Mutating a minibinder against a bacterial phosphatase-like domain

The target is a bacterial protein annotated as "beta-lactamase hydrolase-like protein phosphatase-like domain-containing protein".

Target sequence: MLNEQQINDQITIGGKPDANEIQNLKQRGFRTIVNLLTPDEPGYAGEEREVEDAGLTYASVPVSPDLLDDIAVARFTGAITSSDGPVAVHCKGGGRAGIMTLLHLAVNSGWTLQHALDEGEKMGVKIGPDSPYRAFFEDYMRRHSAGER

Starting binder sequence: MSEFEKILREKFEEELKKKNIDPEEFFKQYEEVKEKYSRDMKKVEERLEEVKKNPTPENIERFQRSLMIFVAAVLSQYILEKKKEKKEEKKQ

Computed backbone of the complex, before any changes:
Amino acid sequence: MLNEQQINDQITIGGKPDANEIQNLKQRGFRTIVNLLTPDEPGYAGEEREVEDAGLTYASVPVSPDLLDDIAVARFTGAITSSDGPVAVHCKGGGRAGIMTLLHLAVNSGWTLQHALDEGEKMGVKIGPDSPYRAFFEDYMRRHSAGER
Amino acid sequence: MSEFEKILREKFEEELKKKNIDPEEFFKQYEEVKEKYSRDMKKVEERLEEVKKNPTPENIERFQRSLMIFVAAVLSQYILEKKKEKKEEKKQ
């Protein structure tokens, strides 16, 4: 995948895979592809069929500044936790995939907001003050993270 | 209760049991939020219909994966809401 980055043993993030890249992900032992594109974005249509024809599980979790909410995070978490193997998470270029993965890890691990931001920096996740996702990220962490680590 | 709703309820009850979560309390909250998952639920129901028409191993697996993703999403939200309620109680 474009800008592909393995985050941990379970989660790899990147940009939109084409049909050949989807087959490559299958051959590498991936089990689930999580698509964060919105239905109106180029390349959204047809991916479900390509993924399932390759023998992978497909999950659609549309993310944009207007669509990101607690339900979107629930869909994301459900797709990750229900997978029987490694998960590839993608959007257009990997930015949204990084943000959603960081949020998931931070809440699951009980991180402070500052620890999550520091880990995001190491990952190259662009969740700075100018990100349209920053306000939701901070609010979600406040509501759902223990914030001890 | 439809066949789909029975299958769905049975899957929820199975997962709730694993986590020692009270089904009565869970389903009360689920009824309040289930419409937010209408797209997800519709997909699972469509996959069930595909199995009924053509019960291949592939169609059965697609249905089972869709069902588990949906159940995992709803359950993850419920668990997070219970944690949020505990935090609000501690503020008092």
């Amino acid at each position: 995948m474009l800008n592909e980055q393995q985050i941990n043993d379970q989660i790899t993030i990147g940009g939109k895979p084409d049909a050949n890249e989807i087959q490559n992900l299958k051959q590498r032992g991936f089990r689930t592809i999580v698509n964060l594109l919105t239905p109106d974005e180029p390349g959204y249509a047809g991916e479900e069929r390509e993924v399932e024809d390759a023998g992978l599980t497909y999950a659609s979790v549309p993310v944009s500044p207007d669509l990101l909410d607690d339900i979107a995070v629930a869909r994301f978490t459900g797709a990750i936790t229900s997978s029987d193997g490694p998960v590839a998470v993608h959007c257009k270029g990997g930015g949204r995939a990084g943000i959603m993965t960081l949020l998931h890890l931070a809440v699951n691990s009980g991180w402070t907001l500052q620890h999550a931001l520091d880990e995001g920096e190491k990952m190259g996740v662009k969740i700075g003050p100018d990100s349209p996702y920053r306000a939701f990220f901070e609010d979600y962490m406040r509501r759902h993270s223990a914030g001890e680590r | 209760m439809s066949e789909f709703e029975k299958i769905l309820r049975e899957k929820f009850e199975e997962e709730l049991k694993k986590k020692n979560i009270d089904p009565e309390e869970f389903f009360k909250q689920y009824e309040e939020v289930k419409e937010k998952y209408s797209r997800d639920m519709k997909k699972v129901e469509e996959r069930l219909e595909e199995v009924k028409k053509n019960p291949t191993p592939e169609n059965i697996e697609r249905f089972q994966r869709s069902l588990m993703i949906f159940v995992a999403a709803v359950l993850s939200q419920y668990i997070l809401e219970k944690k949020k309620e505990k935090k609000e109680e501690k503020k008092q």

All structures and mutation effects described here are computed predictions, not measurements.

1. The first candidate changes the binder's Ser66 to Tyr, at a position in helix 3 with no steady contact with the target. This binder is predicted to bind far more weakly than the starting design, and the mutation is dropped. No reliable bound arrangement emerges; perhaps there is too little room here for an aromatic ring.

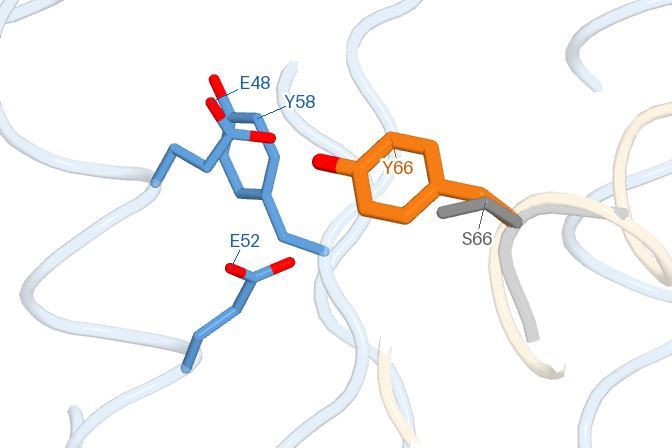
Ser66 (gray) to Tyr (orange), overlaid on the earlier pose, with target Glu48, Glu52 and Tyr58 in blue. Each close-up shows one of several predicted models, with close polar atoms joined by dashes; only those that persist from model to model count as bonds in the text.

2. Next come Ala72 to Gly, Leu80 to Tyr and Lys87 to Arg, all in binder helix 3. The original residues respectively touch target Gly78, rest against Val107 and hydrogen-bond to the Ser145 backbone. Following these mutations, predicted binding is greatly reduced, and the binder's placement is uncertain. Glycine may loosen the helix and tyrosine may crowd the interface, but the effects cannot be separated.

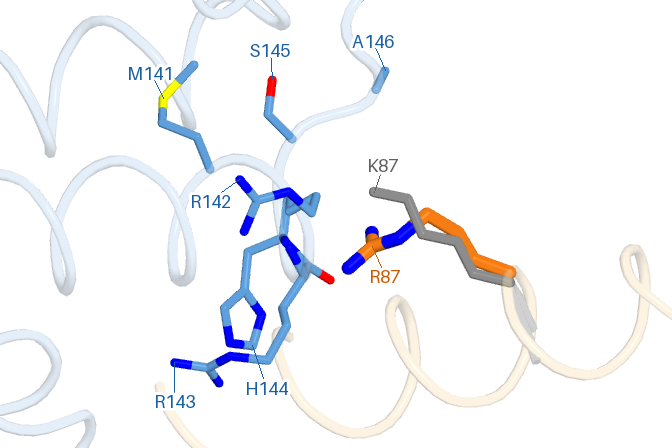
Lys87 to Arg, overlaid on the earlier pose, with target residues Met141 through Ala146.

3. Changing Arg62 to Phe in helix 3 replaces a residue that lies against target Glu52 and forms a salt bridge with it. In terms of predicted binding, this is a large step backward. Phenylalanine still touches Glu52 but cannot pair with its charge, which suggests that filling the space is not enough.

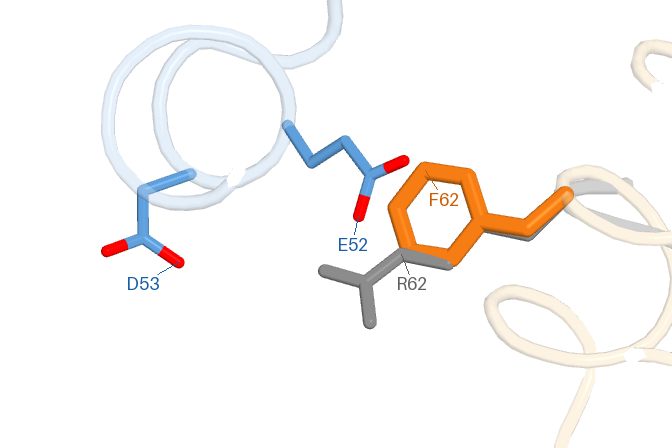
Arg62 to Phe, with target Glu52 and Asp53.

4. This candidate combines Arg47 to Glu, Arg65 to Met and Leu80 to Ala. Arg47, in binder helix 2, forms salt bridges with target Glu48 and Glu52. In helix 3, Arg65 touches target Thr57 and pairs with Asp84 near Arg31, while Leu80 meets target Val107. The candidate is expected to bind far more weakly than the starting design and has no dependable pose. A glutamate facing two target glutamates is a plausible cause, though it is not tested alone.

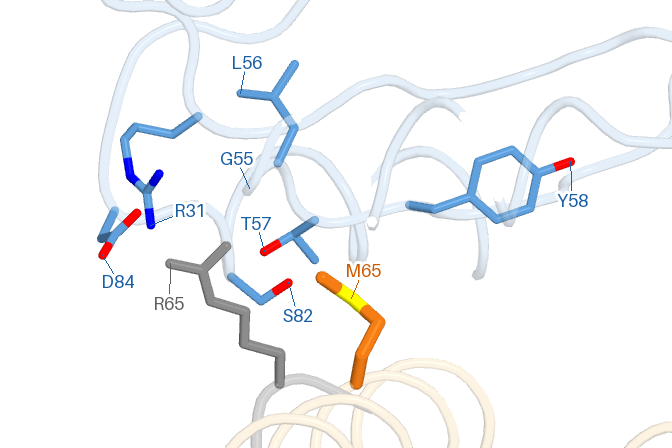
Arg65 to Met, with target Arg31, Thr57, Ser82 and Asp84.

5. Ser76 to Ala removes a hydroxyl from a helix 3 residue resting on target Thr77. Following this mutation, predicted binding is reduced. Alanine keeps the contact, and binder Ile69 and Ala73 now reach target Thr57 and Arg75, respectively. Binder Arg65 loses its salt bridge, and Glu81 no longer sits near target Asp70. These mixed shifts do not clearly explain the loss.

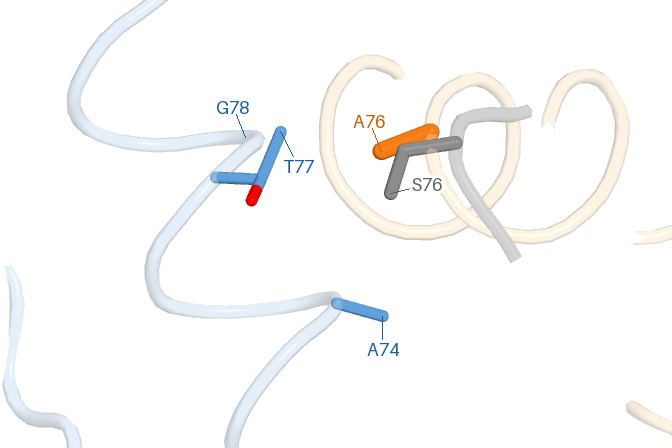
Ser76 to Ala, with target Ala74, Thr77 and Gly78.

6. Lys36 to Ile alters a helix 2 residue that leans on target Ile71. For modelled binding, this is a large setback. The new side chain still meets Ile71, while target Arg75 gains packing with binder Ala73 and loses it with Asp40. The cause is unclear, although a short, branched side chain may fit less well than flexible lysine.

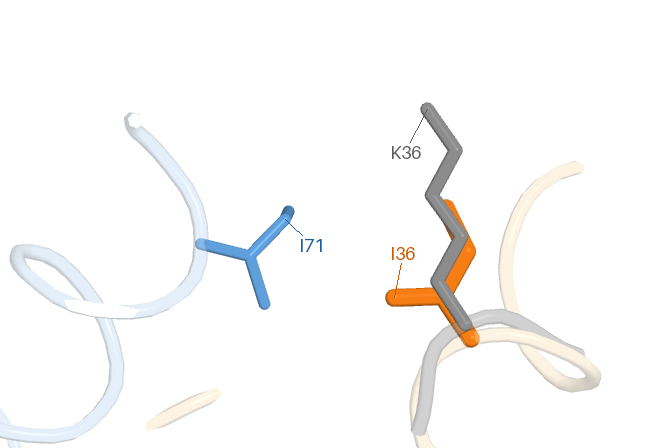
Lys36 to Ile, with target Ile71.

7. Here the mutations are Asp40 to Glu in helix 2, and Met68 to Ala and Lys84 to Glu in helix 3. Asp40 forms a salt bridge with target Arg75, Met68 touches target Ser82, and Lys84 sits near the like charge of target Arg143. This binder is predicted to bind about as strongly as the starting design, which remains the best design so far. Glu40 preserves its bridge, Ala68 and Glu84 only graze the target, and binder Arg65 loses its bridge to target Asp84. Several like-charge pairings also disappear, so gains and losses may cancel.

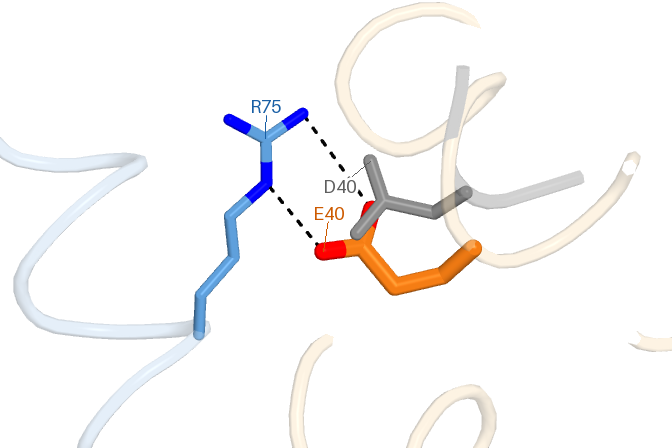
Asp40 to Glu, with target Arg75.

8. Asp40 to Glu now accompanies Glu61 to Arg and Leu80 to Tyr. The original residues respectively pair with target Arg75, brush Arg31 and rest on Val107. Following these mutations, computed binding falls sharply. Glu40 keeps its salt bridge, Arg61 finds no steady partner, and Tyr80 hydrogen-bonds to target Asp70 and Arg143 and touches His144. Elsewhere in the binder, Tyr37 gains contacts, but Arg65 loses its bridge and Ser76 leaves target Thr77. The bulkier Tyr80 may displace helix 3, or Arg61 may be repelled by target Arg31. New hydrogen bonds do not guarantee a better design.

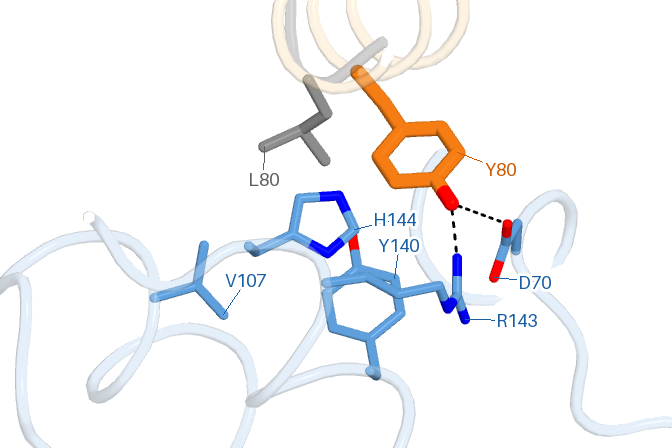
Leu80 to Tyr, with target Asp70, Val107, Arg143 and His144.

9. This candidate carries Arg39 to Leu, Ala72 to Leu and Lys84 to Gln. Arg39, in helix 2, hydrogen-bonds to the target's Ser60 backbone and lies near its Arg75; Ala72 faces target Gly78, and Lys84 is near target Arg143. In predicted binding, this is a large step backward, with no trustworthy pose. Leucine may be too large where the binder lies against that glycine, though the other mutations could contribute.

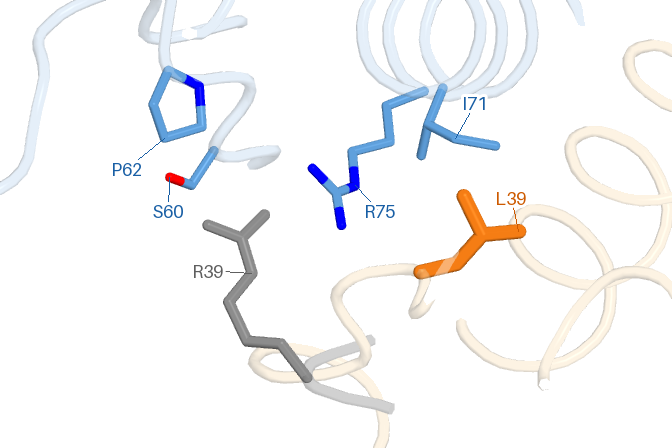
Arg39 to Leu, overlaid on the earlier pose, with target Ser60, Pro62, Ile71 and Arg75.

10. Asp40 to Arg reverses the charge of the residue paired with target Arg75. This binder is expected to bind far more weakly than the best design so far and cannot be placed reliably. Repulsion between the arginines is the likely reason, consistent with glutamate preserving the salt bridge here.

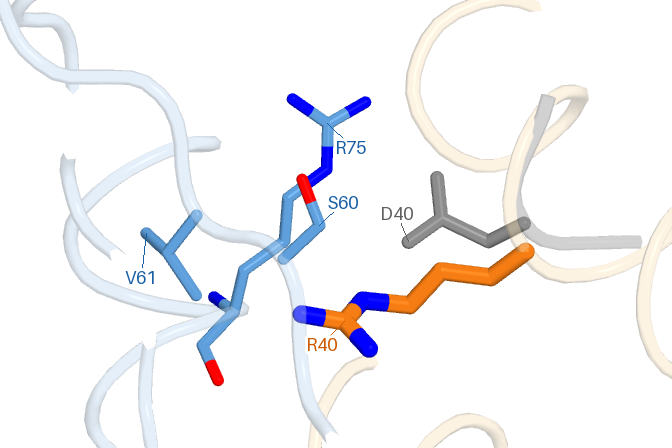
Asp40 to Arg, overlaid on the earlier pose, with target Ser60, Val61 and Arg75.

11. Arg65 to Phe replaces the residue that lies along target Thr57 and pairs with target Asp84. Following this mutation, predicted binding is greatly reduced, and the pose is uncertain. Candidate 7 loses the same salt bridge at no net cost, so the trouble may instead be a rigid, nonpolar ring in polar surroundings.

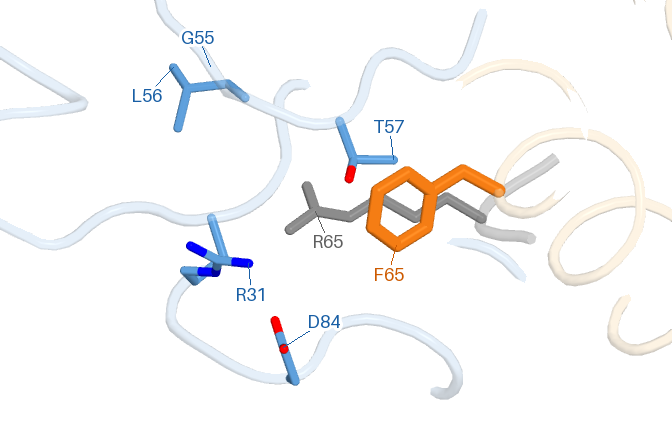
Arg65 to Phe, with target Arg31, Thr57 and Asp84.

12. Lys36 to Arg, Arg47 to Asn and Arg65 to Met come together. On the target, the first original residue touches Ile71, the second Glu48 and Glu52, and the third Thr57 and Asp84. For computed binding, the combination is a major loss, with no well-defined complex. As in candidate 4, two arginines facing acidic residues are removed, which may matter, but no mutation is isolated.

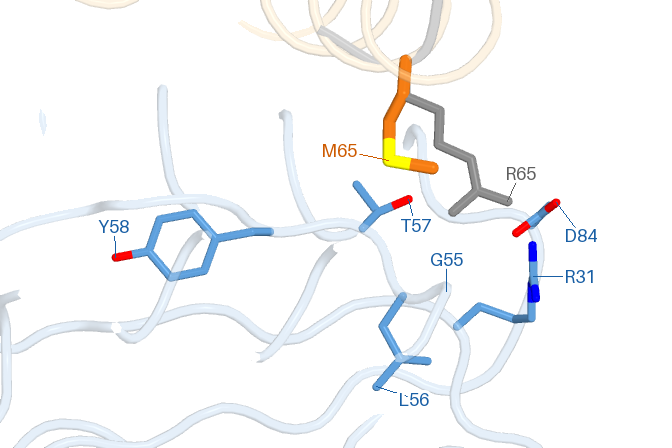
Arg65 to Met, overlaid on the earlier pose, with target Arg31, Thr57 and Asp84.

13. Helix 3 receives Arg65 to His, Leu80 to Phe and Glu81 to Lys. Arg65 contacts target Thr57 and Asp84, Leu80 touches target Val107, and Glu81 lies near the like charge of target Asp70. This binder is predicted to bind far more weakly than the best design so far, still the starting sequence. Its contacts cannot be read reliably. The rings at 65 and 80 may cost more than any relief of repulsion at 81 provides.

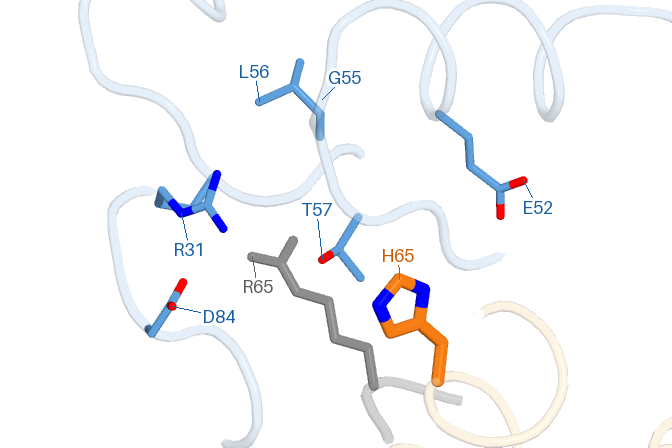
Arg65 to His, with target Arg31, Glu52, Thr57 and Asp84.

14. Ile69 to Met changes a helix 3 residue that sits against target Ala79. Following this mutation, predicted binding is enhanced, and the candidate becomes the best design so far. Methionine keeps that contact and also reaches target Thr57. Binder Gln77 now touches target Ala74, and Glu81 is no longer close to target Asp70. The longer, unbranched side chain probably fills the space between the target's helix and strand more fully.

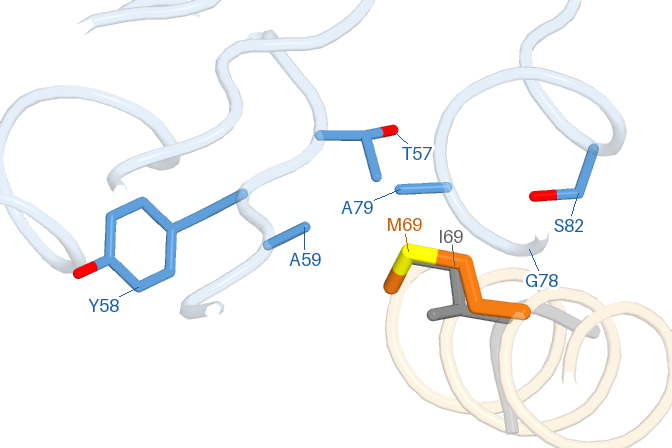
Ile69 to Met, with target Thr57, Ala59, Ala79 and Ser82.

15. With Met69 retained, this candidate adds Tyr37 to Phe in helix 2, and Gln77 to Leu and Lys84 to Glu in helix 3. The old residues respectively touch target Ile71, meet Ala74 and graze Arg143. In terms of predicted binding, this improves on the best design so far, and all three mutations are kept. Phe37 stays on target Ile71, Leu77 lies against target Asp70, and Glu84 rests on target Arg143. Binder Ala73 loses its contact with target Ala74, and Lys87 loses a hydrogen bond to the target's Ala146 backbone. Better nonpolar packing and an opposite charge beside Arg143 may both help, but the credit cannot be divided.

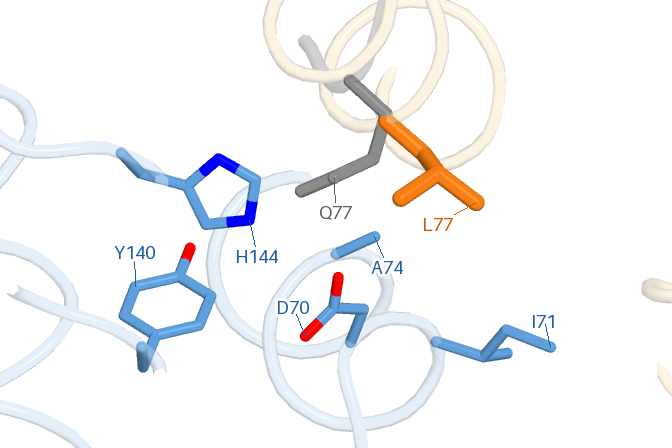
Gln77 to Leu, with target Asp70, Ile71, Ala74, Tyr140 and His144.

Candidate 15 is the best design overall. It carries Tyr37 to Phe, Ile69 to Met, Gln77 to Leu and Lys84 to Glu, and is predicted to bind more strongly than the starting design, with a confidently modelled interface.

Final binder sequence: MSEFEKILREKFEEELKKKNIDPEEFFKQYEEVKEKFSRDMKKVEERLEEVKKNPTPENIERFQRSLMMFVAAVLSLYILEKKEEKKEEKKQ

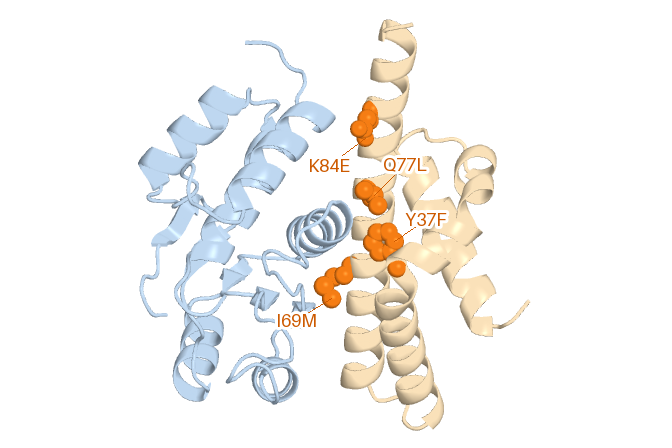
The final complex, with the target pale blue, the binder pale orange and side chains that differ from the start as orange spheres.

The predictions favor a binder whose helices 2 and 3 match the target's charges. Acidic binder residues at 40, 61 and 84 face target Arg75, Arg31 and Arg143, respectively, while binder Lys43, Arg47 and Arg62 meet the target's acidic Glu48 and Glu52. Packing favors a flexible, nonpolar methionine at 69, spanning target Thr57, Ala59 and Ala79; this is the only gain traced to a single mutation. Single substitutions also support keeping binder Lys36, Arg65, Ser66 and Ser76. The case for a small Ala72 and for nonpolar Phe37, Leu77 and Leu80 rests on combined mutations and is less certain.

The predictions argue against a positive charge at binder position 40, isoleucine at 36, alanine at 76, and aromatic rings at 62, 65 or 66. More tentatively, they discourage removing Arg47 or changing the size of the side chains at 72 and 80.